Scientist: The target is L antigen family member 3 from Daphnia, possibly just one domain of it: MDISSKDSLNCSPVSAELHIPFPSAHLATVAYNSLRVDKEPKRSTTTKVLSLEENILKASFTSGDTRQLRTAVNSFLDLLILVSKAIDEFTPPDFIIKECPLMI

The starting design is a 94-residue minibinder: SEEELEILKKRAEALKKILEKIKKKLEGYEIKEMTFSPGNDDPPLYIIIYADYPEDGQADALKAIKNILQLILDAFTDEDSKIKLKIKLYIYKN

Structure prediction before any mutation:
Amino acid sequence: MDISSKDSLNCSPVSAELHIPFPSAHLATVAYNSLRVDKEPKRSTTTKVLSLEENILKASFTSGDTRQLRTAVNSFLDLLILVSKAIDEFTPPDFIIKECPLMI
Amino acid sequence: SEEELEILKKRAEALKKILEKIKKKLEGYEIKEMTFSPGNDDPPLYIIIYADYPEDGQADALKAIKNILQLILDAFTDEDSKIKLKIKLYIYKN
């Protein structure tokens, strides 16, 4: 009979939970996929959980240290800001881009 | 117990000071909702902030949110680390 891997419920003193809306569920999915490939460093004690609900990107952070929480949240927000700028550049406000058959 | 009430009162006062600093630093963004959820068994301090942002310029709104979170986290770095903190920040469009 295997011993459970971890039986302690870590009483983390700090956590943060972010709910970030996007203009559409598609764009939220793009952001989710871009952000989930970025792995936490192995020595980090901060747990990051990303999830998606329609057009809402959810990010939950838990750490035993306020400094590590701040670092993880700031790093995540820096990446999210970059993704948001890219989304804005690919979606011109008054231009409809038709896919060109020539590029077929 | 009166000790538990004193702890909750101290935490409510600390949270109120954080909210005053946040309100002055919102840079024109509105908080749609603030809720406070004290823990029963291990009394954490919860801060739940809904922030509205413009229809375009999501990157600028995220920068403001980053500044708000920094203010909250800096306030708890200066205080006794035995006060447990949980932050929920919701960003919503109207």
């Amino acid at each position: 009979m295997d011993i459970s891997s971890k039986d302690s419920l870590n009483c983390s003193p700090v956590s943060a939970e972010l709910h970030i809306p996007f203009p559409s569920a598609h764009l939220a999915t793009v952001a989710y996929n871009s952000l989930r490939v970025d792995k936490e460093p192995k020595r980090s004690t901060t747990t990051k959980v990303l999830s998606l609900e329609e057009n809402i990107l959810k990010a939950s952070f838990t750490s035993g240290d306020t400094r590590q929480l701040r670092t993880a949240v700031n790093s995540f927000l820096d990446l999210l800001i970059l993704v948001s700028k890219a989304i804005d550049e690919f979606t011109p406000p008054d231009f409809i881009i038709k896919e060109c058959p020539l590029m077929i | 117990s009166e000790e538990e009430l004193e702890i909750l009162k101290k935490r409510a006062e600390a949270l109120k000071k954080i909210l005053e600093k946040i309100k002055k630093k919102l840079e024109g963004y509105e908080i749609k909702e603030m809720t406070f959820s004290p823990g029963n068994d291990d009394p954490p301090l919860y801060i739940i902030i809904y922030a509205d942002y413009p229809e375009d310029g999501q990157a600028d709104a995220l920068k403001a949110i980053k500044n708000i979170l920094q203010l909250i986290l800096d306030a708890f770095t200066d205080e006794d680390s035995k006060i447990k903190l949980k932050i929920k920040l919701y960003i919503y469009k109207n």

How does it sit?

Colleague: These structures and outcomes are all computed, with no experimental check. The binder's strand 3 pairs with the target's strand, forming backbone hydrogen bonds from P13 to H19. The binder's helix 2 lies against a target helix: L62 meets target L80 and I81, while K66 and D74 form salt bridges with target D78 and R70.

Scientist: The first step is P43G, at a binder loop proline with no steady target contact. What happens?

Colleague: The predicted effect is positive, and this becomes the current lead. Glycine makes no steady contact either, and binder K88 loosens from target E17. A more flexible loop might suit the fold, but the contacts don't explain the gain.

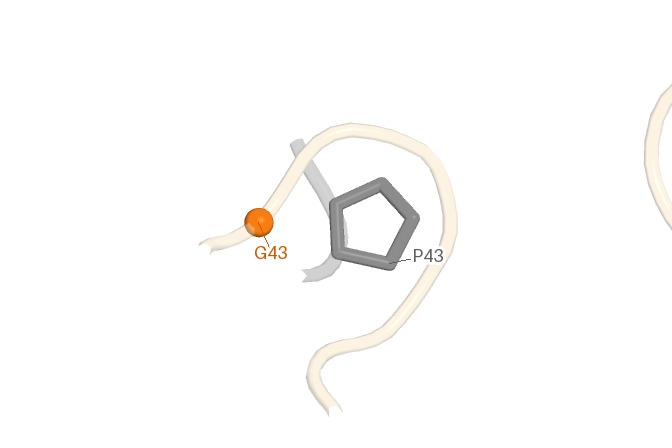
P43G, with no target residue near enough to draw; close-ups show old side chains in gray, new ones in orange and target residues in blue. Dashes in these pictures mark polar contacts in a single prediction; the description keeps to bonds found in a majority of the models.

Scientist: What about I87V? That strand 3 isoleucine rests on target A16 and has backbone bonds to S15 and E17.

Colleague: It is expected to reduce affinity sharply. Valine keeps only the E17 bond, while binder Y53 leaves target P21 and binder L85 leaves V14. One carbon fewer may leave too little bulk to seat the strand.

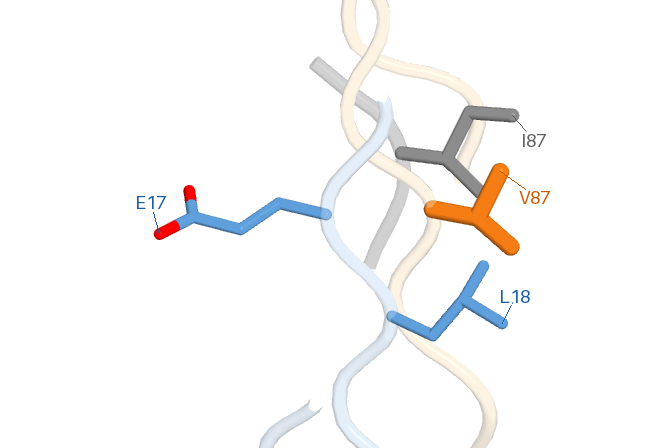
I87V with target E17 and L18, the old binder laid onto the new pose.

Scientist: Next come L73E and Y90L together. L73, in helix 2, touches target T66 and R70; Y90, in strand 3, touches H19.

Colleague: The pair is predicted to be very harmful, leaving no reliable placement for the binder. Putting a charge in a packed site or removing the aromatic ring could each be responsible.

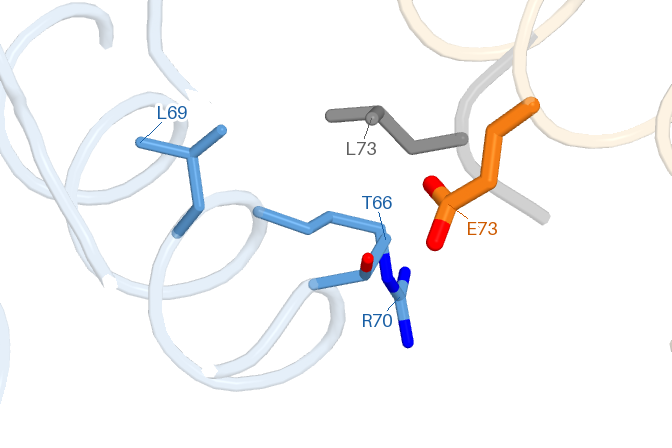
L73E with target T66, L69 and R70.

Scientist: And A59L with D74E, both in helix 2? A59 touches target K85, and D74 has the salt bridge to R70.

Colleague: Together they are expected to reduce affinity. Leucine adds target I81, but glutamate lies against R70 without a salt bridge. Other helix contacts appear, while binder L89 loses target L18 and I91 loses its bond to H19. Extra length may disturb the fit, though I can't separate the mutations.

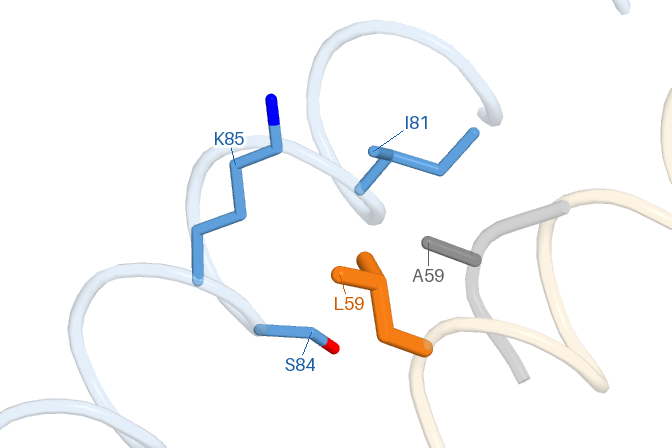
A59L with target I81, S84 and K85.

Scientist: How about K88N, where the strand 3 lysine only grazes target E17?

Colleague: That is predicted to be harmless, but no advance, so the current lead stays. Asparagine hydrogen-bonds to E17, perhaps just trading one weak polar interaction for another.

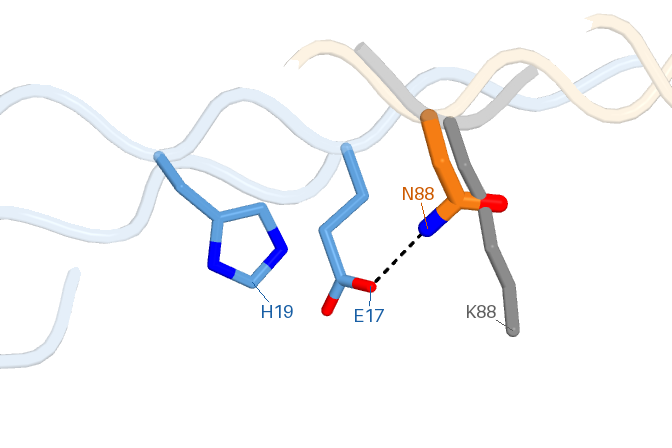
K88N with target E17 and H19.

Scientist: Then L85K. This strand 3 leucine sits against target V14, with a backbone bond to S15.

Colleague: The predicted effect is negative. Lysine holds no steady contact, the pose shifts, and binder I87 and I91 come off target A16 and P21. A charge probably suits this nonpolar spot poorly.

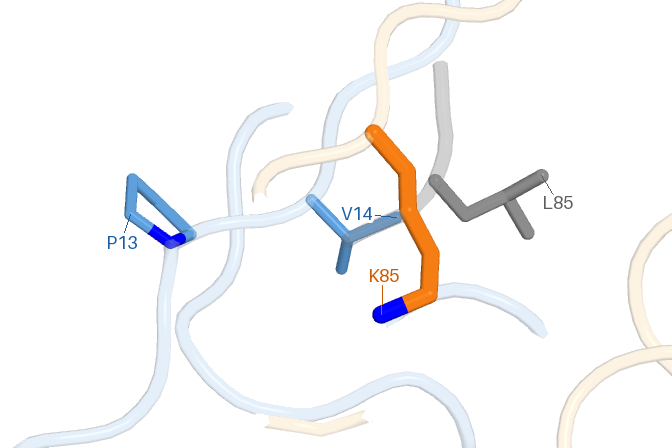
L85K with target P13 and V14.

Scientist: What does L73F do to the leucine's site by target T66 and R70?

Colleague: It is expected to enhance affinity, and joins P43G in the current lead. The ring meets target L69, R70 and V73, although binder L85 loses V14. A broader hydrophobic side chain seems to cover this face of the helix better.

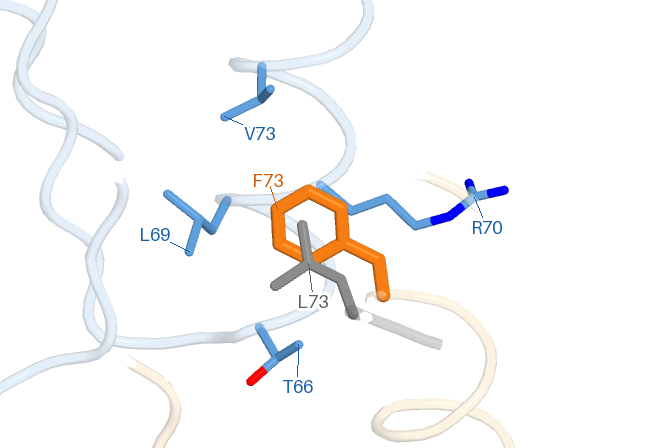
L73F with target T66, L69, R70 and V73.

Scientist: Now K84S, replacing a strand 3 lysine that leans on target V14.

Colleague: It is predicted to be harmful. Serine hydrogen-bonds to the backbone of target P13, which apparently doesn't make up for the packing of lysine's long carbon chain.

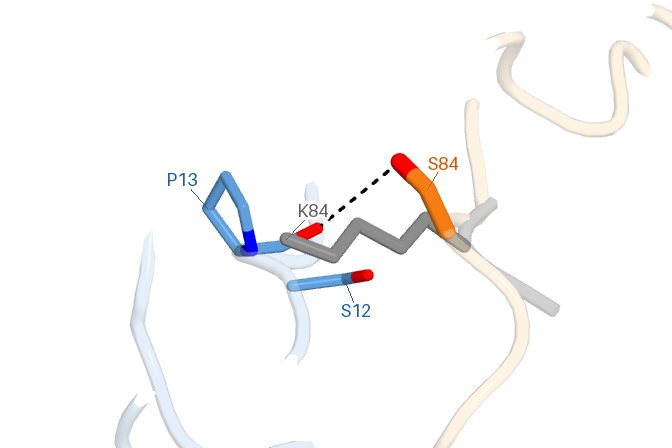
K84S with target S12 and P13, the old binder laid onto the new pose.

Scientist: What of L69N with K93V? Binder L69, in helix 2, brushes target L18, V73 and L77. K93, in strand 3, has no steady contact.

Colleague: The predicted effect is strongly negative, and no dependable pose emerges. I suspect the polar amide among hydrophobic neighbors, but K93V may contribute.

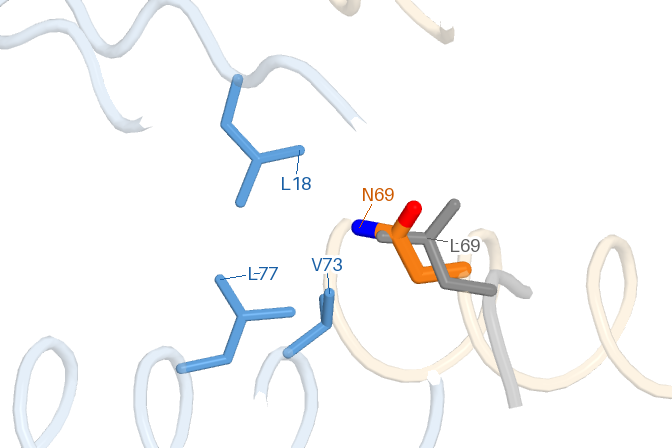
L69N with target L18, V73 and L77.

Scientist: Suppose the step is I87N, at the isoleucine on target A16 that bonds to S15 and E17.

Colleague: Expected affinity falls steeply, and the binder's position becomes uncertain. Taken with valine, this suggests the site needs both enough bulk and nonpolar character.

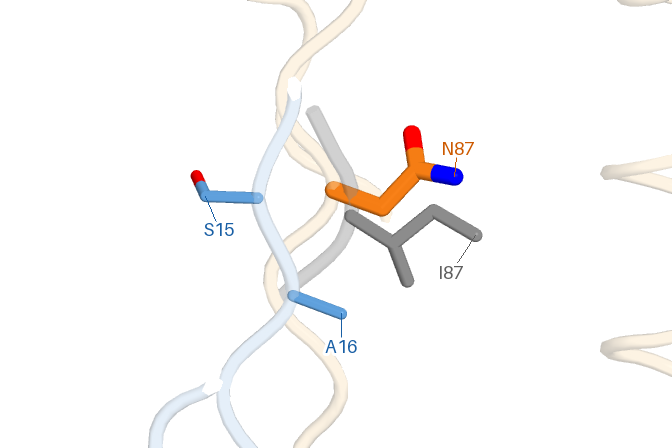
I87N with target S15 and A16.

Scientist: And L89F? The strand 3 leucine contacts target L18 and makes backbone bonds with E17 and H19.

Colleague: That mutation is predicted to be harmful. Phenylalanine keeps L18 and E17 but loses the H19 bond, so the ring may be prying the strands apart.

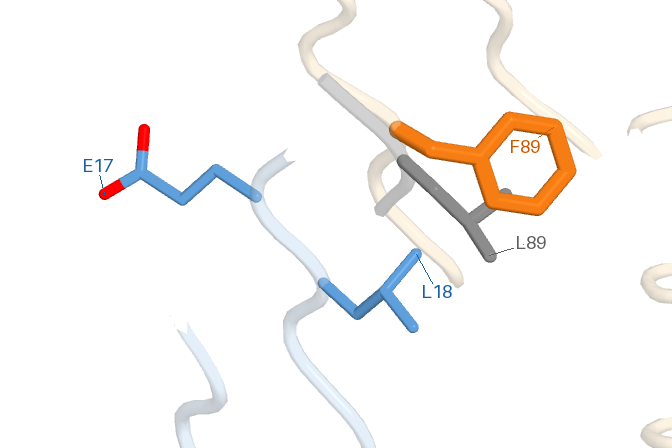
L89F with target E17 and L18.

Scientist: I83Q changes a binder loop residue without a steady target contact. How does it fare?

Colleague: Its predicted effect is negative. Glutamine skims target V14 and T66, and binder Q58 gains a hydrogen bond to S84. Those contacts don't account for the decline; isoleucine may support the binder's own structure.

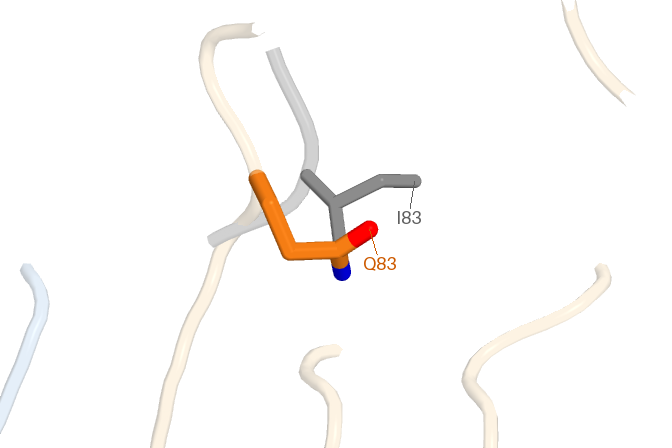
I83Q, with no target residue near enough to draw.

Scientist: Take Q70L with I87K. Q70, in helix 2, hydrogen-bonds to target R70 and lies against it and N74. I87 still has its contacts from S15 to E17.

Colleague: This is expected to reduce affinity greatly, with no trustworthy pose. Lysine at 87 would fit the earlier pattern there, but losing glutamine's hydrogen bond could matter too.

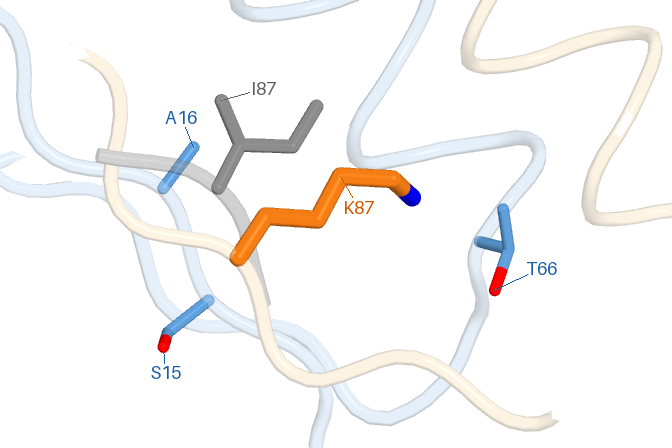
I87K with target S15, A16 and T66.

Scientist: What about Q70N with L85M? Q70 has those same contacts, and L85 now has only its backbone bond to target S15.

Colleague: The combination is predicted to be helpful, and both mutations enter the current lead. Asparagine hydrogen-bonds to target R70 and N74. Methionine keeps S15 and reaches V14 and T66, though binder F73 loses V73. The shorter amide may suit its polar partners, and flexible methionine may span strand and helix, but neither is tried alone.

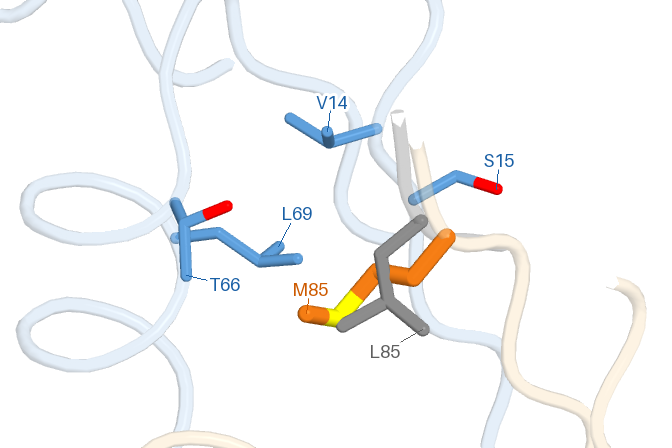
L85M with target V14, S15, T66 and L69.

Scientist: Next is I83M, at the loop isoleucine that still lacks a steady contact.

Colleague: The predicted effect is heavily negative. Methionine just grazes target V14. Binder L69 gains target L18, but K66 loses N74 and L89 loses its H19 bond. Since glutamine also fares worse, isoleucine's branched shape may help position the neighboring strand.

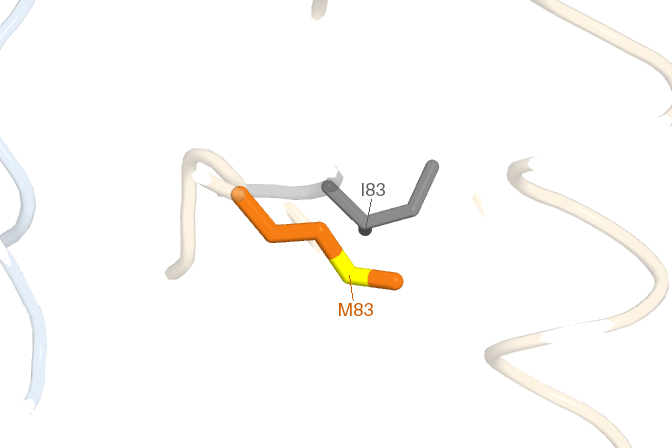
I83M, with no target residue near enough to draw.

Scientist: And L62V, at the helix 2 leucine on target L80 and I81?

Colleague: It is predicted to be harmless, about level with the current lead, and isn't kept. Valine holds both contacts. Binder Q58 and A59 gain backbone hydrogen bonds to target D88, and A59 touches S84, while K66 loses N74. The helix seems able to settle around a smaller hydrophobic residue.

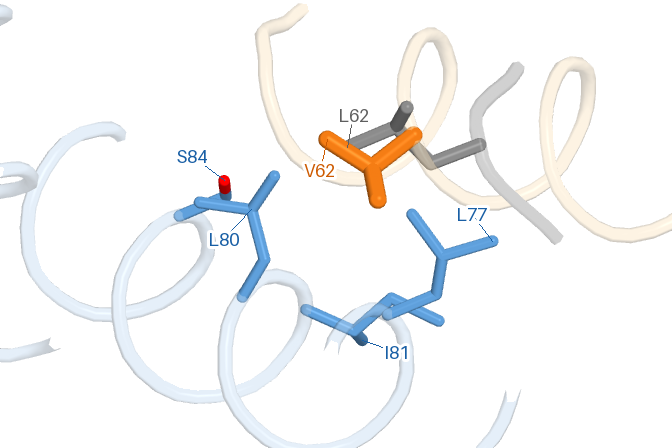
L62V with target L77, L80, I81 and S84.

Scientist: How do K82N and Y90A do together? K82 is in a loop, with no steady contact, and Y90 rests on target H19.

Colleague: They are predicted to be very harmful. Asparagine has no steady contact either, and alanine still touches H19. It may cover the histidine less well or favor a strand less than tyrosine does, but the blame can't be assigned.

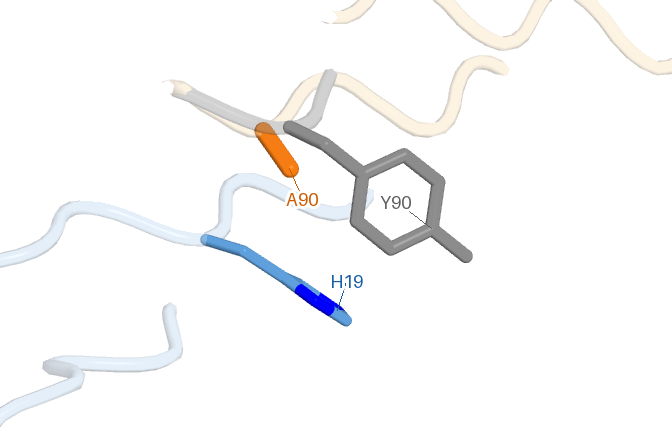
Y90A with target H19.

Scientist: Then Q58L with I83M. Q58, in helix 2, meets target F22 and S84, while I83 has no steady partner.

Colleague: Expect a large reduction in affinity. Leucine adds target I20, M83 brushes V14, and binder M85 gains a backbone bond to P13. I83M alone already fares very poorly, so this says little about Q58L.

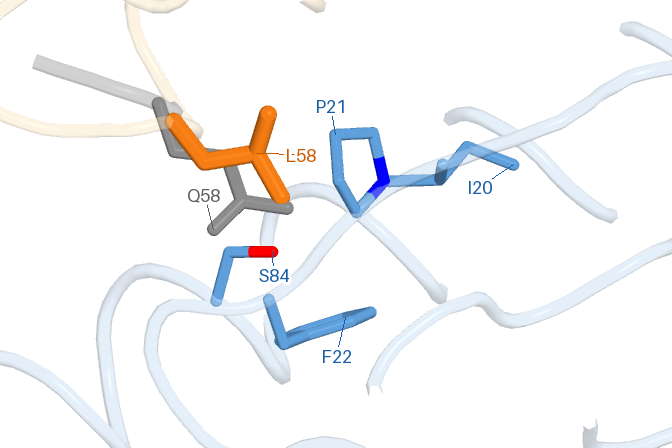
Q58L with target I20, P21, F22 and S84.

Scientist: Which design comes out best overall?

Colleague: The one carrying P43G, Q70N, L73F and L85M, whose predicted effect over the start is strongly positive, with a confidently modelled interface: SEEELEILKKRAEALKKILEKIKKKLEGYEIKEMTFSPGNDDGPLYIIIYADYPEDGQADALKAIKNILNLIFDAFTDEDSKIKMKIKLYIYKN

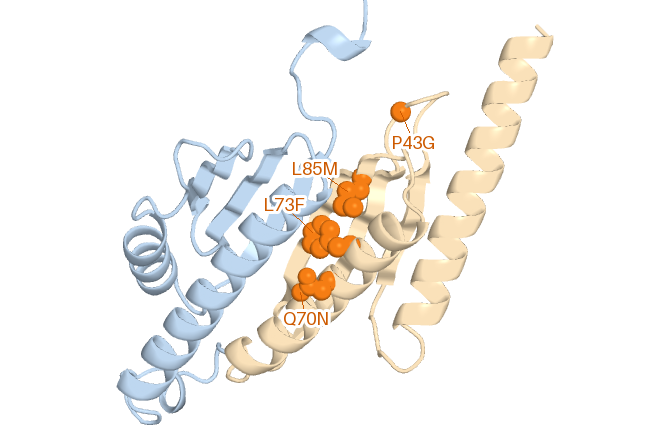
The final complex, with the target pale blue, the binder pale orange and side chains that differ from the start as orange spheres.

Scientist: So what does this target want from a binder?

Colleague: The predictions favor a strand paired with target S15 to H19, carrying closely fitted nonpolar side chains: isoleucine at binder 87, leucine at 89, and methionine or leucine at 85. K84 covers target V14 and Y90 covers H19, though the tyrosine is never changed alone.

On the binder's helix, they favor phenylalanine at 73, leucine or valine at 62, and probably a nonpolar residue at 69. Polar partners complete it: N70 for target R70 and N74, D74 for R70, and K66 for D78.

They argue against shrinking 87 or making it polar, putting lysine at 85, shortening 84 to serine, or placing a ring at 89. They also favor glycine at 43 and keeping I83, although neither steadily touches the target.